The target was a bacterial protein containing a transposase zinc-finger domain of the IS204/IS1001/IS1096/IS1165 type. Its binding site combined loops near the amino terminus and further along the chain with neighboring strands and helices.

Target sequence: MKYKLIKGMFPEYLEEKSIQVNEDKIIIYLFSKRKSCNCPFCNTSSSTVATYFTRKMQDLNIIDKPLFLVIRLAKYRCENPDCNAKVFSERIEELAGTKERRTKRLNEMLTKFSLTQSAEAAARRCSDINIKVSGDTLLRLSKKWEPSIDEDSIYSIGIDDFAFKKNIITERL

Starting design, an 83-residue minibinder: DDEVEELVNILSELSSNGGEVRRYLKRLFRYNPPSEKIARKVIEVARKAVEELRKEDLTPEEKEIALIKIMHYITIKVRGGAQ

Structure prediction before any mutation:
Amino acid sequence: MKYKLIKGMFPEYLEEKSIQVNEDKIIIYLFSKRKSCNCPFCNTSSSTVATYFTRKMQDLNIIDKPLFLVIRLAKYRCENPDCNAKVFSERIEELAGTKERRTKRLNEMLTKFSLTQSAEAAARRCSDINIKVSGDTLLRLSKKWEPSIDEDSIYSIGIDDFAFKKNIITERL
Amino acid sequence: DDEVEELVNILSELSSNGGEVRRYLKRLFRYNPPSEKIARKVIEVARKAVEELRKEDLTPEEKEIALIKIMHYITIKVRGGAQ
């Protein structure tokens, strides 16, 4: 594609591979340009790739379509013989925390909605902008929720947390 | 809201549905009122992006993708800049 990502949309080490625009969603395929990363356990630098993997996460909508990011990253071999970790995953903390299925900026928006209005109003506001999130998820953002994730794109696509949670959230509002 | 209308005008070359763009930007700015500095920055970036696109002969599909990227940038900056 002729028009590249605008500076500031993603960490500079992420590059666009392609964009897929579907009727109901948008997917941006990204990959990391980094050639080395520091082991998060011992801070020793490694440039030895053990394998590649893909993270999928939701980001802020584009207009009214949900946006998903599919990001190819490396797992590196830790080169420190004294480190108990043998392999570590490339982290992209500027964009999303480890194993998170939403970008930090999306979680910030959802947190703001859940803290500034009732869950019904927050859910209505999310629905108005086509973000499919339950009132349960809106109240549980600070709690860890870690669904099983399929290897199709490494993560289950579609963020199915809408199904989990109705009975807790409704009482709190 | 002068800033939203300026963005709509800038982006009109890329959009087959200016009403949808306007409605979205109004909602975005209403719930995330940006500082003057952030508003000027997103307008500047959008204007420069459209100017660069004029140098190319884009298909309608390529224009849609460009609009998508510019709108995503605007959303990121407006929401991230709302303090």
């Amino acid at each position: 594609m002729k028009y590249k990502l605008i500076k500031g949309m993603f960490p500079e080490y992420l590059e666009e591979k392609s964009i897929q625009v579907n009727e109901d969603k948008i997917i941006i395929y990204l990959f990391s340009k980094r050639k080395s990363c520091n082991c998060p356990f011992c801070n020793t630098s490694s440039s030895t790739v053990a394998t590649y993997f893909t993270r999928k996460m939701q980001d802020l909508n584009i207009i009214d379509k949900p946006l998903f990011l599919v990001i190819r990253l490396a797992k590196y071999r830790c080169e420190n013989p004294d480190c108990n970790a043998k392999v570590f995953s490339e982290r992209i903390e500027e964009l999303a925390g480890t194993k998170e299925r939403r970008t930090k900026r999306l979680n910030e928006m959802l947190t703001k909605f859940s803290l500034t209005q009732s869950a019904e109003a927050a859910a209505r506001r999310c629905s108005d902008i086509n973000i499919k999130v339950s009132g349960d998820t809106l109240l549980r953002l600070s709690k860890k929720w870690e669904p099983s994730i399929d290897e199709d794109s490494i993560y289950s696509i579609g963020i199915d947390d809408f199904a989990f949670k109705k009975n807790i959230i409704t009482e709190r509002l | 809201d002068d800033e939203v209308e300026e963005l709509v005008n800038i982006l009109s070359e890329l959009s087959s549905n200016g009403g949808e763009v306007r409605r979205y930007l109004k909602r975005l700015f209403r719930y995330n009122p940006p500082s003057e500095k952030i508003a000027r920055k997103v307008i500047e970036v959008a204007r420069k992006a459209v100017e660069e696109l004029r140098k190319e002969d884009l298909t309608p599909e390529e224009k849609e993708i460009a609009l998508i990227k510019i709108m995503h940038y605007i959303t990121i900056k407006v929401r991230g800049g709302a303090q």

All structures and effects described here came from computational prediction, and none was confirmed by experiment. Each mutant was compared with the template, the best design up to that point. Residues belong to the binder unless assigned to the target.

## Mutant 1

Under the substitution Ala82 to Ser, the predicted interface became neither stronger nor weaker. Neither side chain made lasting contact from this terminal loop, so the added hydroxyl apparently had nothing to engage. The template was retained.

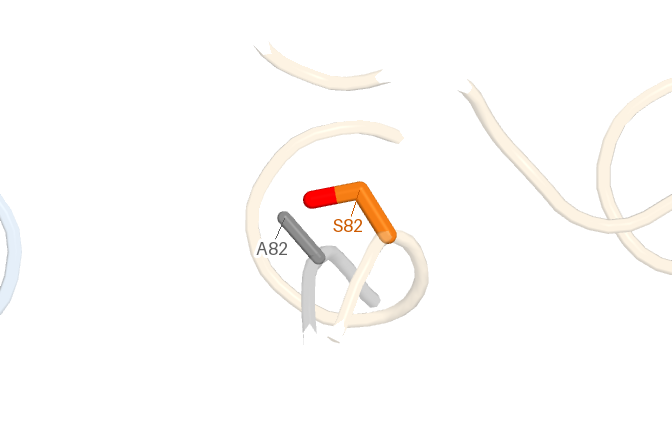
Ala82 to Ser, with the old side chain gray and the new one orange; target residues, blue in these close-ups, are too distant to appear. Each close-up shows one of several predicted models, with close polar atoms joined by dashes; only those that persist from model to model count as bonds in the text.

## Mutant 2

Glu20 to Trp, Arg23 to Trp and Arg27 to His together brought a large predicted loss in complex formation. On helix 2, Glu20 had rested against target Ile63 and Arg27 had formed a salt bridge with target Asp64, while Arg23 had no regular partner. The mutant could not be placed reliably, so its contacts offered no explanation.

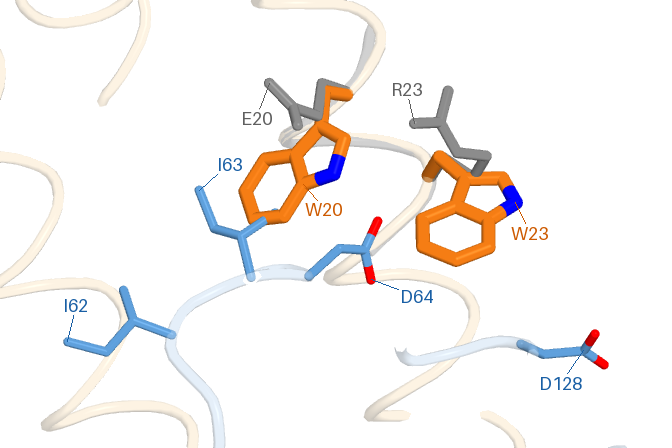
Glu20 to Trp and Arg23 to Trp, overlaid on the template's pose beside target Ile62, Ile63, Asp64 and Asp128.

## Mutant 3

The outcome of Arg27 to Lys, Leu53 to Lys and Glu64 to Gly was a large loss of predicted binding. The binder moved, and Lys27 did not keep the salt bridge to target Asp64. On helix 3, Leu53 had packed against target Tyr3, which Lys53 only grazed. Gly64 gave up a marginal contact with target Val21 and may have loosened helix 4.

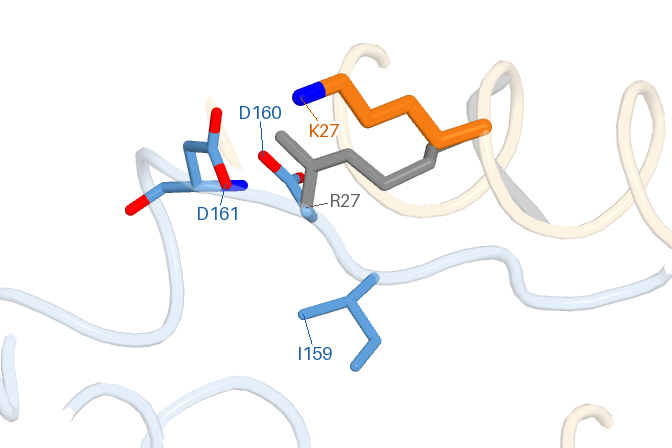
Arg27 to Lys near target Ile159, Asp160 and Asp161, with the template overlaid on the new pose.

## Mutant 4

When Glu20 to Pro was introduced, predicted binding was greatly weakened. Glu20 had packed against target Ile63, though unfavorably near the like-charged target Asp64; proline hardly reached either. The binder shifted, gaining a hydrogen bond from Tyr24 to the backbone of target Asn61 but losing the Arg27 salt bridge. Proline lacks an amide hydrogen and may have distorted helix 2.

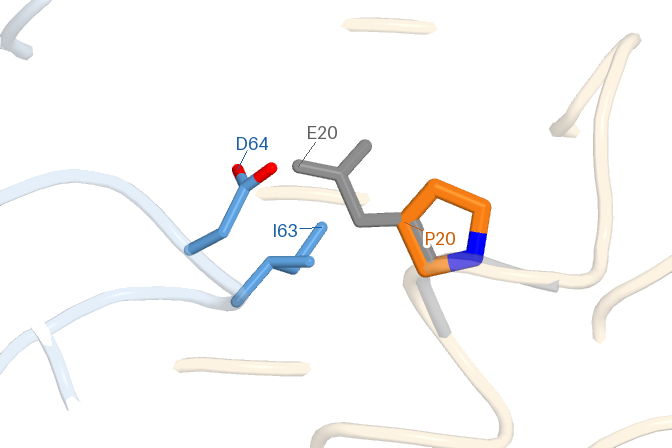
Glu20 to Pro beside target Ile63 and Asp64, with the template overlaid on the new pose.

## Mutant 5

Under Arg27 to His, Leu53 to Val and Lys69 to Glu, the modelled interface became much weaker. Lys69, on helix 4, had formed a salt bridge with target Glu16, and Glu69 set a negative charge beside that same carboxylate. Repulsion probably contributed, but His27 also lost its salt bridge, and Val53 exchanged target Tyr3 for Leu5.

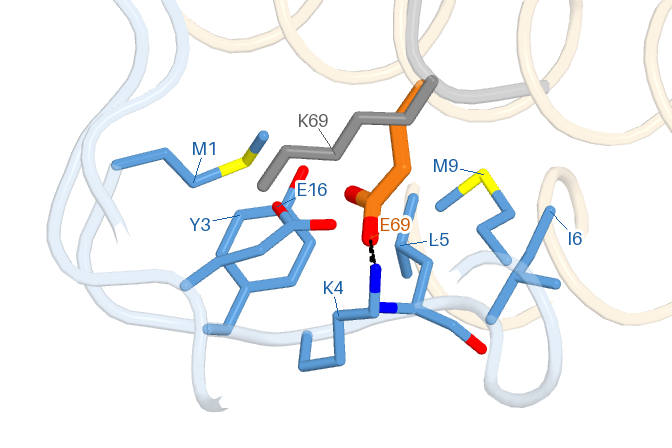
Lys69 to Glu among target Met1, Tyr3, Lys4, Leu5, Ile6, Met9 and Glu16.

## Mutant 6

Glu20 to Phe, Glu56 to Leu and Arg79 to Ile had a strongly negative consequence for predicted complex formation. The original side chains had lain against target Ile63, Lys2, and Leu60 with Met109, respectively. Their hydrophobic replacements yielded no dependable binding geometry, leaving the cause unresolved.

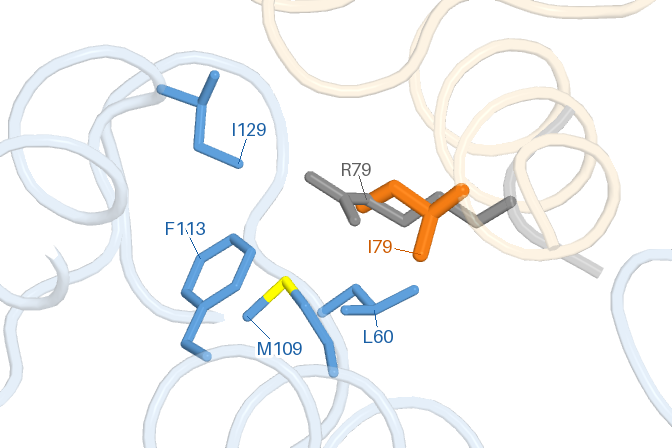
Arg79 to Ile near target Leu60, Met109, Phe113 and Ile129.

## Mutant 7

The outcome of Tyr24 to Trp was a loss of predicted binding. The larger ring kept tyrosine's contact with target Ile63 and also reached target Asp64, but the binder shifted and Arg27 lost its salt bridge. The extra bulk seemed to displace helix 2, and new packing between Ala66 and target Tyr3 did not compensate.

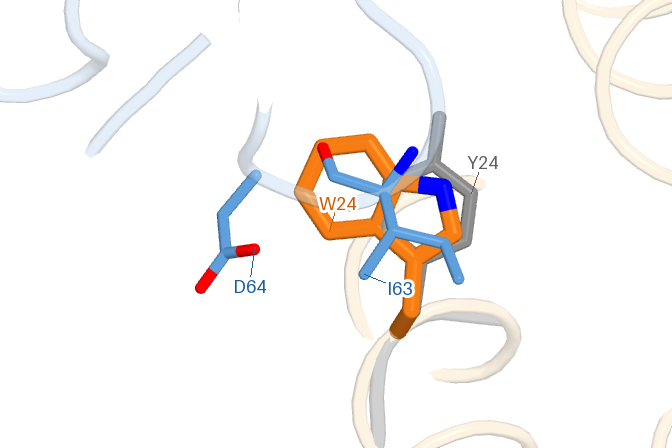
Tyr24 to Trp beside target Ile63 and Asp64, with the template overlaid on the new pose.

## Mutant 8

When Tyr24 to Leu, Arg27 to Tyr and Leu53 to Gly were introduced, predicted binding fell sharply. Leu24 still met target Ile63, but Tyr27 traded the salt bridge for packing against target Arg125, Asp128 and Ile129. Gly53, lacking a side chain, scarcely contacted target Tyr3. Glu20 and Ile65 also lost packing, and new contacts elsewhere apparently failed to make up the difference.

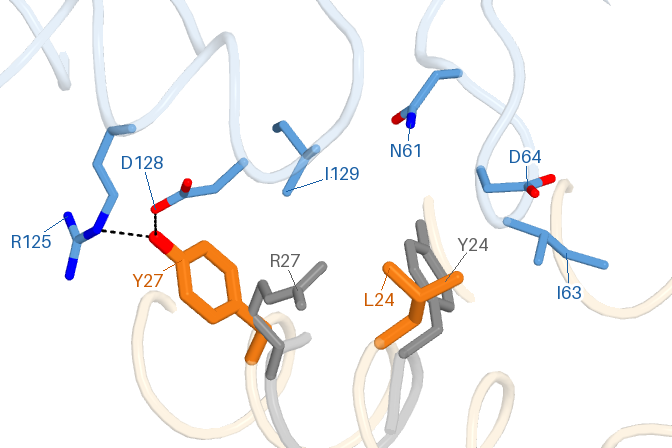
Arg27 to Tyr and Tyr24 to Leu with target Asn61, Ile63, Asp64, Arg125, Asp128 and Ile129.

## Mutant 9

Under Glu20 to Gly, Ile65 to Val and Tyr73 to Gln, the predicted interface became far weaker. Ile65 had covered target Met1 and Ile19, and Tyr73 target Ile6 and Met9. All three substitutions removed packing surface, a plausible cause, although the mutant's position was too uncertain to confirm it.

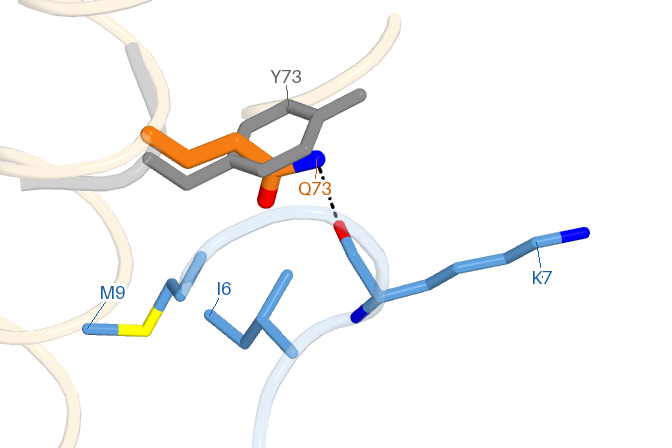
Tyr73 to Gln near target Ile6, Lys7 and Met9.

## Mutant 10

Asn32 to Met, Ala49 to Thr and Gly80 to Gln together brought a predicted gain in complex formation. Loop residue Asn32 had only brushed target Lys112, whereas Met32 made a hydrophobic contact with target Met109. Thr49 left target Tyr3 for light contact with Met1 and Ile6, and Gln80 just reached target Arg105.

Elsewhere, Leu53 moved from target Tyr3 to Met1, His72 lost target Phe10, and Glu56 and Lys69 gained hydrogen bonds to the backbone of target Lys2 and Lys4, respectively. No single substitution could be credited. All three were carried forward in the new template.

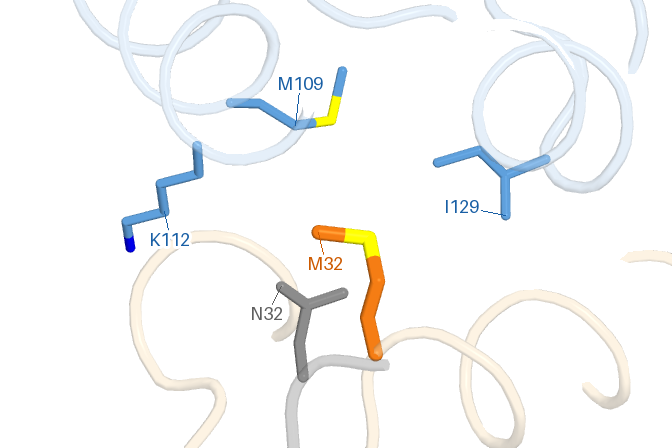
Asn32 to Met near target Met109, Lys112 and Ile129.

## Mutant 11

The outcome of Leu58 to Gln, Arg79 to Tyr and Gln80 to Tyr was a large loss of predicted binding. Gln58 gave up leucine's packing against target Lys2, and the recently gained backbone hydrogen bonds disappeared. Tyr79 left target Leu60 but contacted Glu108 and Met109, while Tyr80 lay against target Arg105. These aromatic contacts may have been outweighed by the poorer hold on the target's amino terminus.

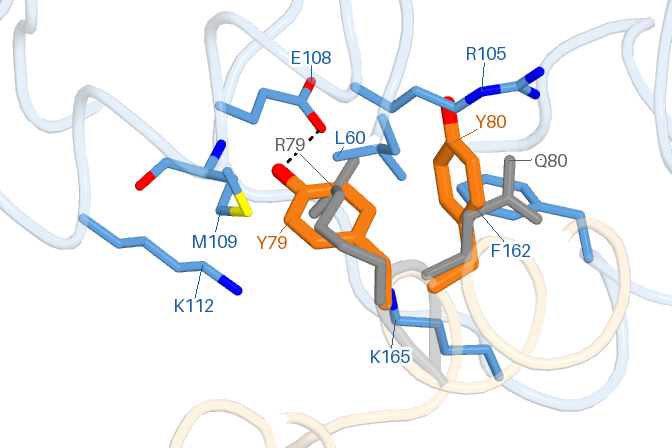
Arg79 to Tyr and Gln80 to Tyr near target Leu60, Arg105, Glu108, Met109 and Lys112, with the template overlaid on the new pose.

## Mutant 12

When Arg27 to Lys, Ile76 to Val and Arg79 to Gln were introduced, predicted binding was left essentially unchanged. In this template Arg27 bonded to the backbone of target Asp128; lysine kept that bond and added a salt bridge. Val76 preserved packing against target Met9 and Arg105. Gln79 retained target Leu60 and Met109 without placing a positive charge near target Lys112. Any benefit may have been offset by the lost backbone bonds to target Lys2 and Lys4. The template was retained.

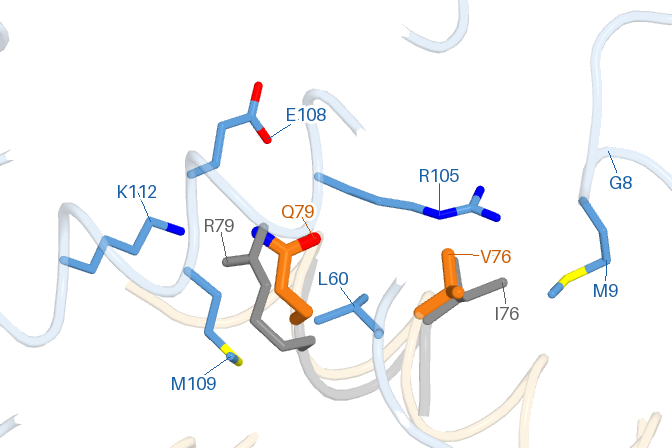
Arg79 to Gln and Ile76 to Val near target Met9, Leu60, Arg105, Met109 and Lys112.

## Mutant 13

Under Glu62 to Gln, Ile68 to Val and Tyr73 to Phe, the modelled interface became much weaker. Neutral Gln62 lost glutamate's salt bridge with target Lys2 and hydrogen bond to target Tyr3. The shorter Val68 kept target Ile26 but no longer reached target Val21 or Ile62. Phe73 preserved packing against target Ile6 and Met9, making the other two substitutions the likelier causes.

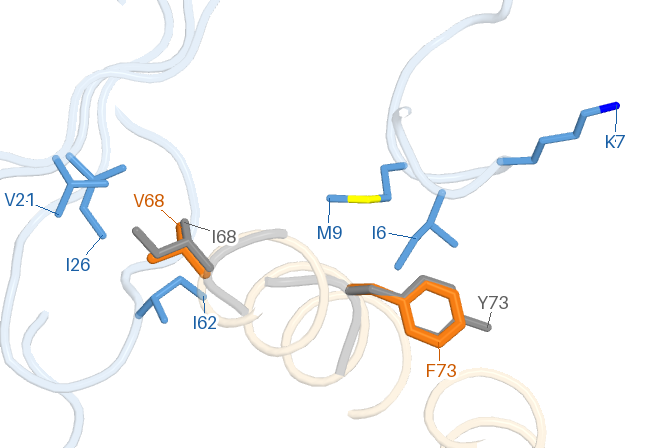
Ile68 to Val and Tyr73 to Phe with target Ile6, Met9, Val21, Ile26 and Ile62.

## Mutant 14

His72 to Thr had a negative consequence for predicted complex formation. From helix 4, histidine had packed among target Met9, Leu60, Ile62 and Leu67 while hydrogen bonding to target Asp59 and the Leu60 backbone. Threonine kept only the packing against target Met9 and Ile62. It was probably too short to fill this pocket or reach its polar groups.

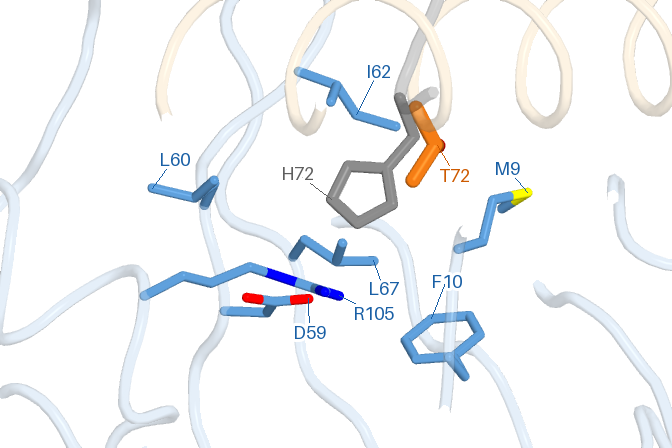
His72 to Thr among target Met9, Phe10, Asp59, Leu60, Ile62 and Leu67.

## Mutant 15

The outcome of Met71 to Leu was a gain in predicted binding. Methionine had packed against target Ile63, whereas leucine engaged both target Ile62 and Ile63. Tyr24 also gained a hydrogen bond to the backbone of target Asn61, and His72 regained target Phe10. The branched, less flexible side chain probably fitted this hydrophobic loop more closely. This mutant became the template.

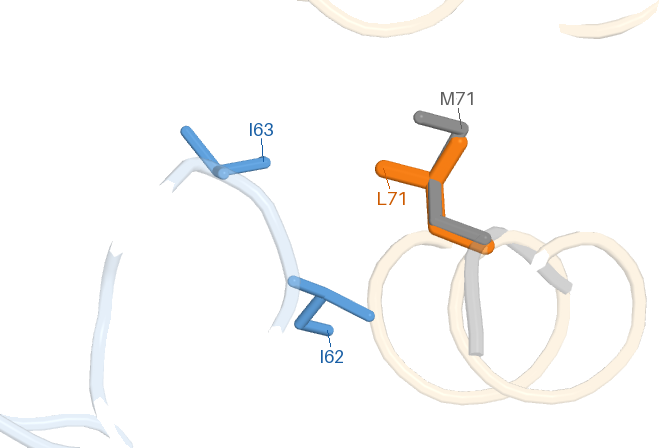
Met71 to Leu beside target Ile62 and Ile63.

## Mutant 16

When Tyr31 to Phe, Tyr73 to Asp and Lys77 to Gln were introduced, predicted binding was greatly weakened. Phe31 lacked the hydroxyl with which Tyr31 could bond to target Arg125. Asp73 replaced a ring lying against target Ile6 and Met9 with a charge, and Lys77 had contacted target Gly8. No trustworthy arrangement emerged, so these effects could not be separated.

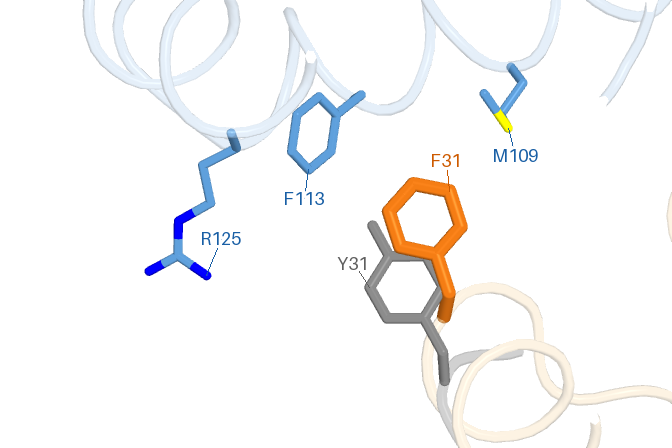
Tyr31 to Phe near target Met109, Phe113 and Arg125.

## The final design

Mutant 15 was the best overall, carrying Asn32 to Met, Ala49 to Thr, Met71 to Leu and Gly80 to Gln. Its interface was modelled with confidence, and its predicted binding far exceeded that of the starting design.

Final sequence: DDEVEELVNILSELSSNGGEVRRYLKRLFRYMPPSEKIARKVIEVARKTVEELRKEDLTPEEKEIALIKILHYITIKVRQGAQ

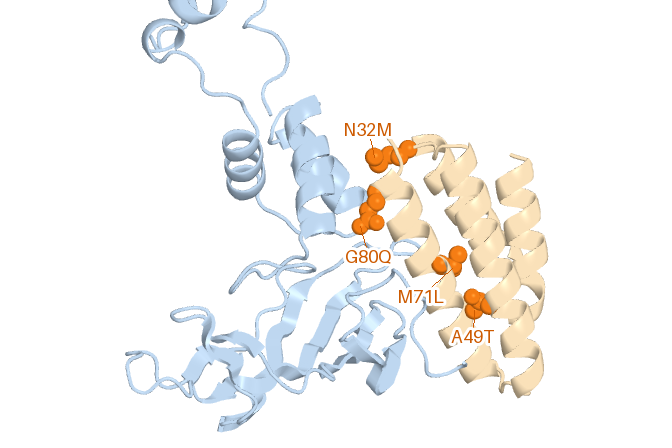
The final complex, with the target pale blue, the binder pale orange and the substituted side chains as orange spheres.

The predictions favored a largely hydrophobic helix 4 as the core of the interface: Ile68 against target Ile26 and Ile62, Leu71 against target Ile62 and Ile63, and an aromatic ring at position 73 over target Ile6 and Met9. His72 supplied both packing and a hydrogen bond to target Asp59. Around this core, they favored complementary charges, with Lys69 facing target Glu16, Glu62 facing target Lys2, and a basic residue at position 27 near target Asp64 or Asp128. Leu53, Glu56 and Leu58 held the target's amino terminus, and Tyr31 met target Phe113 and Arg125.

Ser82 was tolerated, as was the combination of Lys27, Val76 and Gln79. The clearest substitutions to avoid were proline at position 20, tryptophan at 24 and threonine at 72. Evidence from combined substitutions also argued, less directly, against a negative charge at 69, a neutral residue at 62, and smaller or polar replacements for the hydrophobic contacts.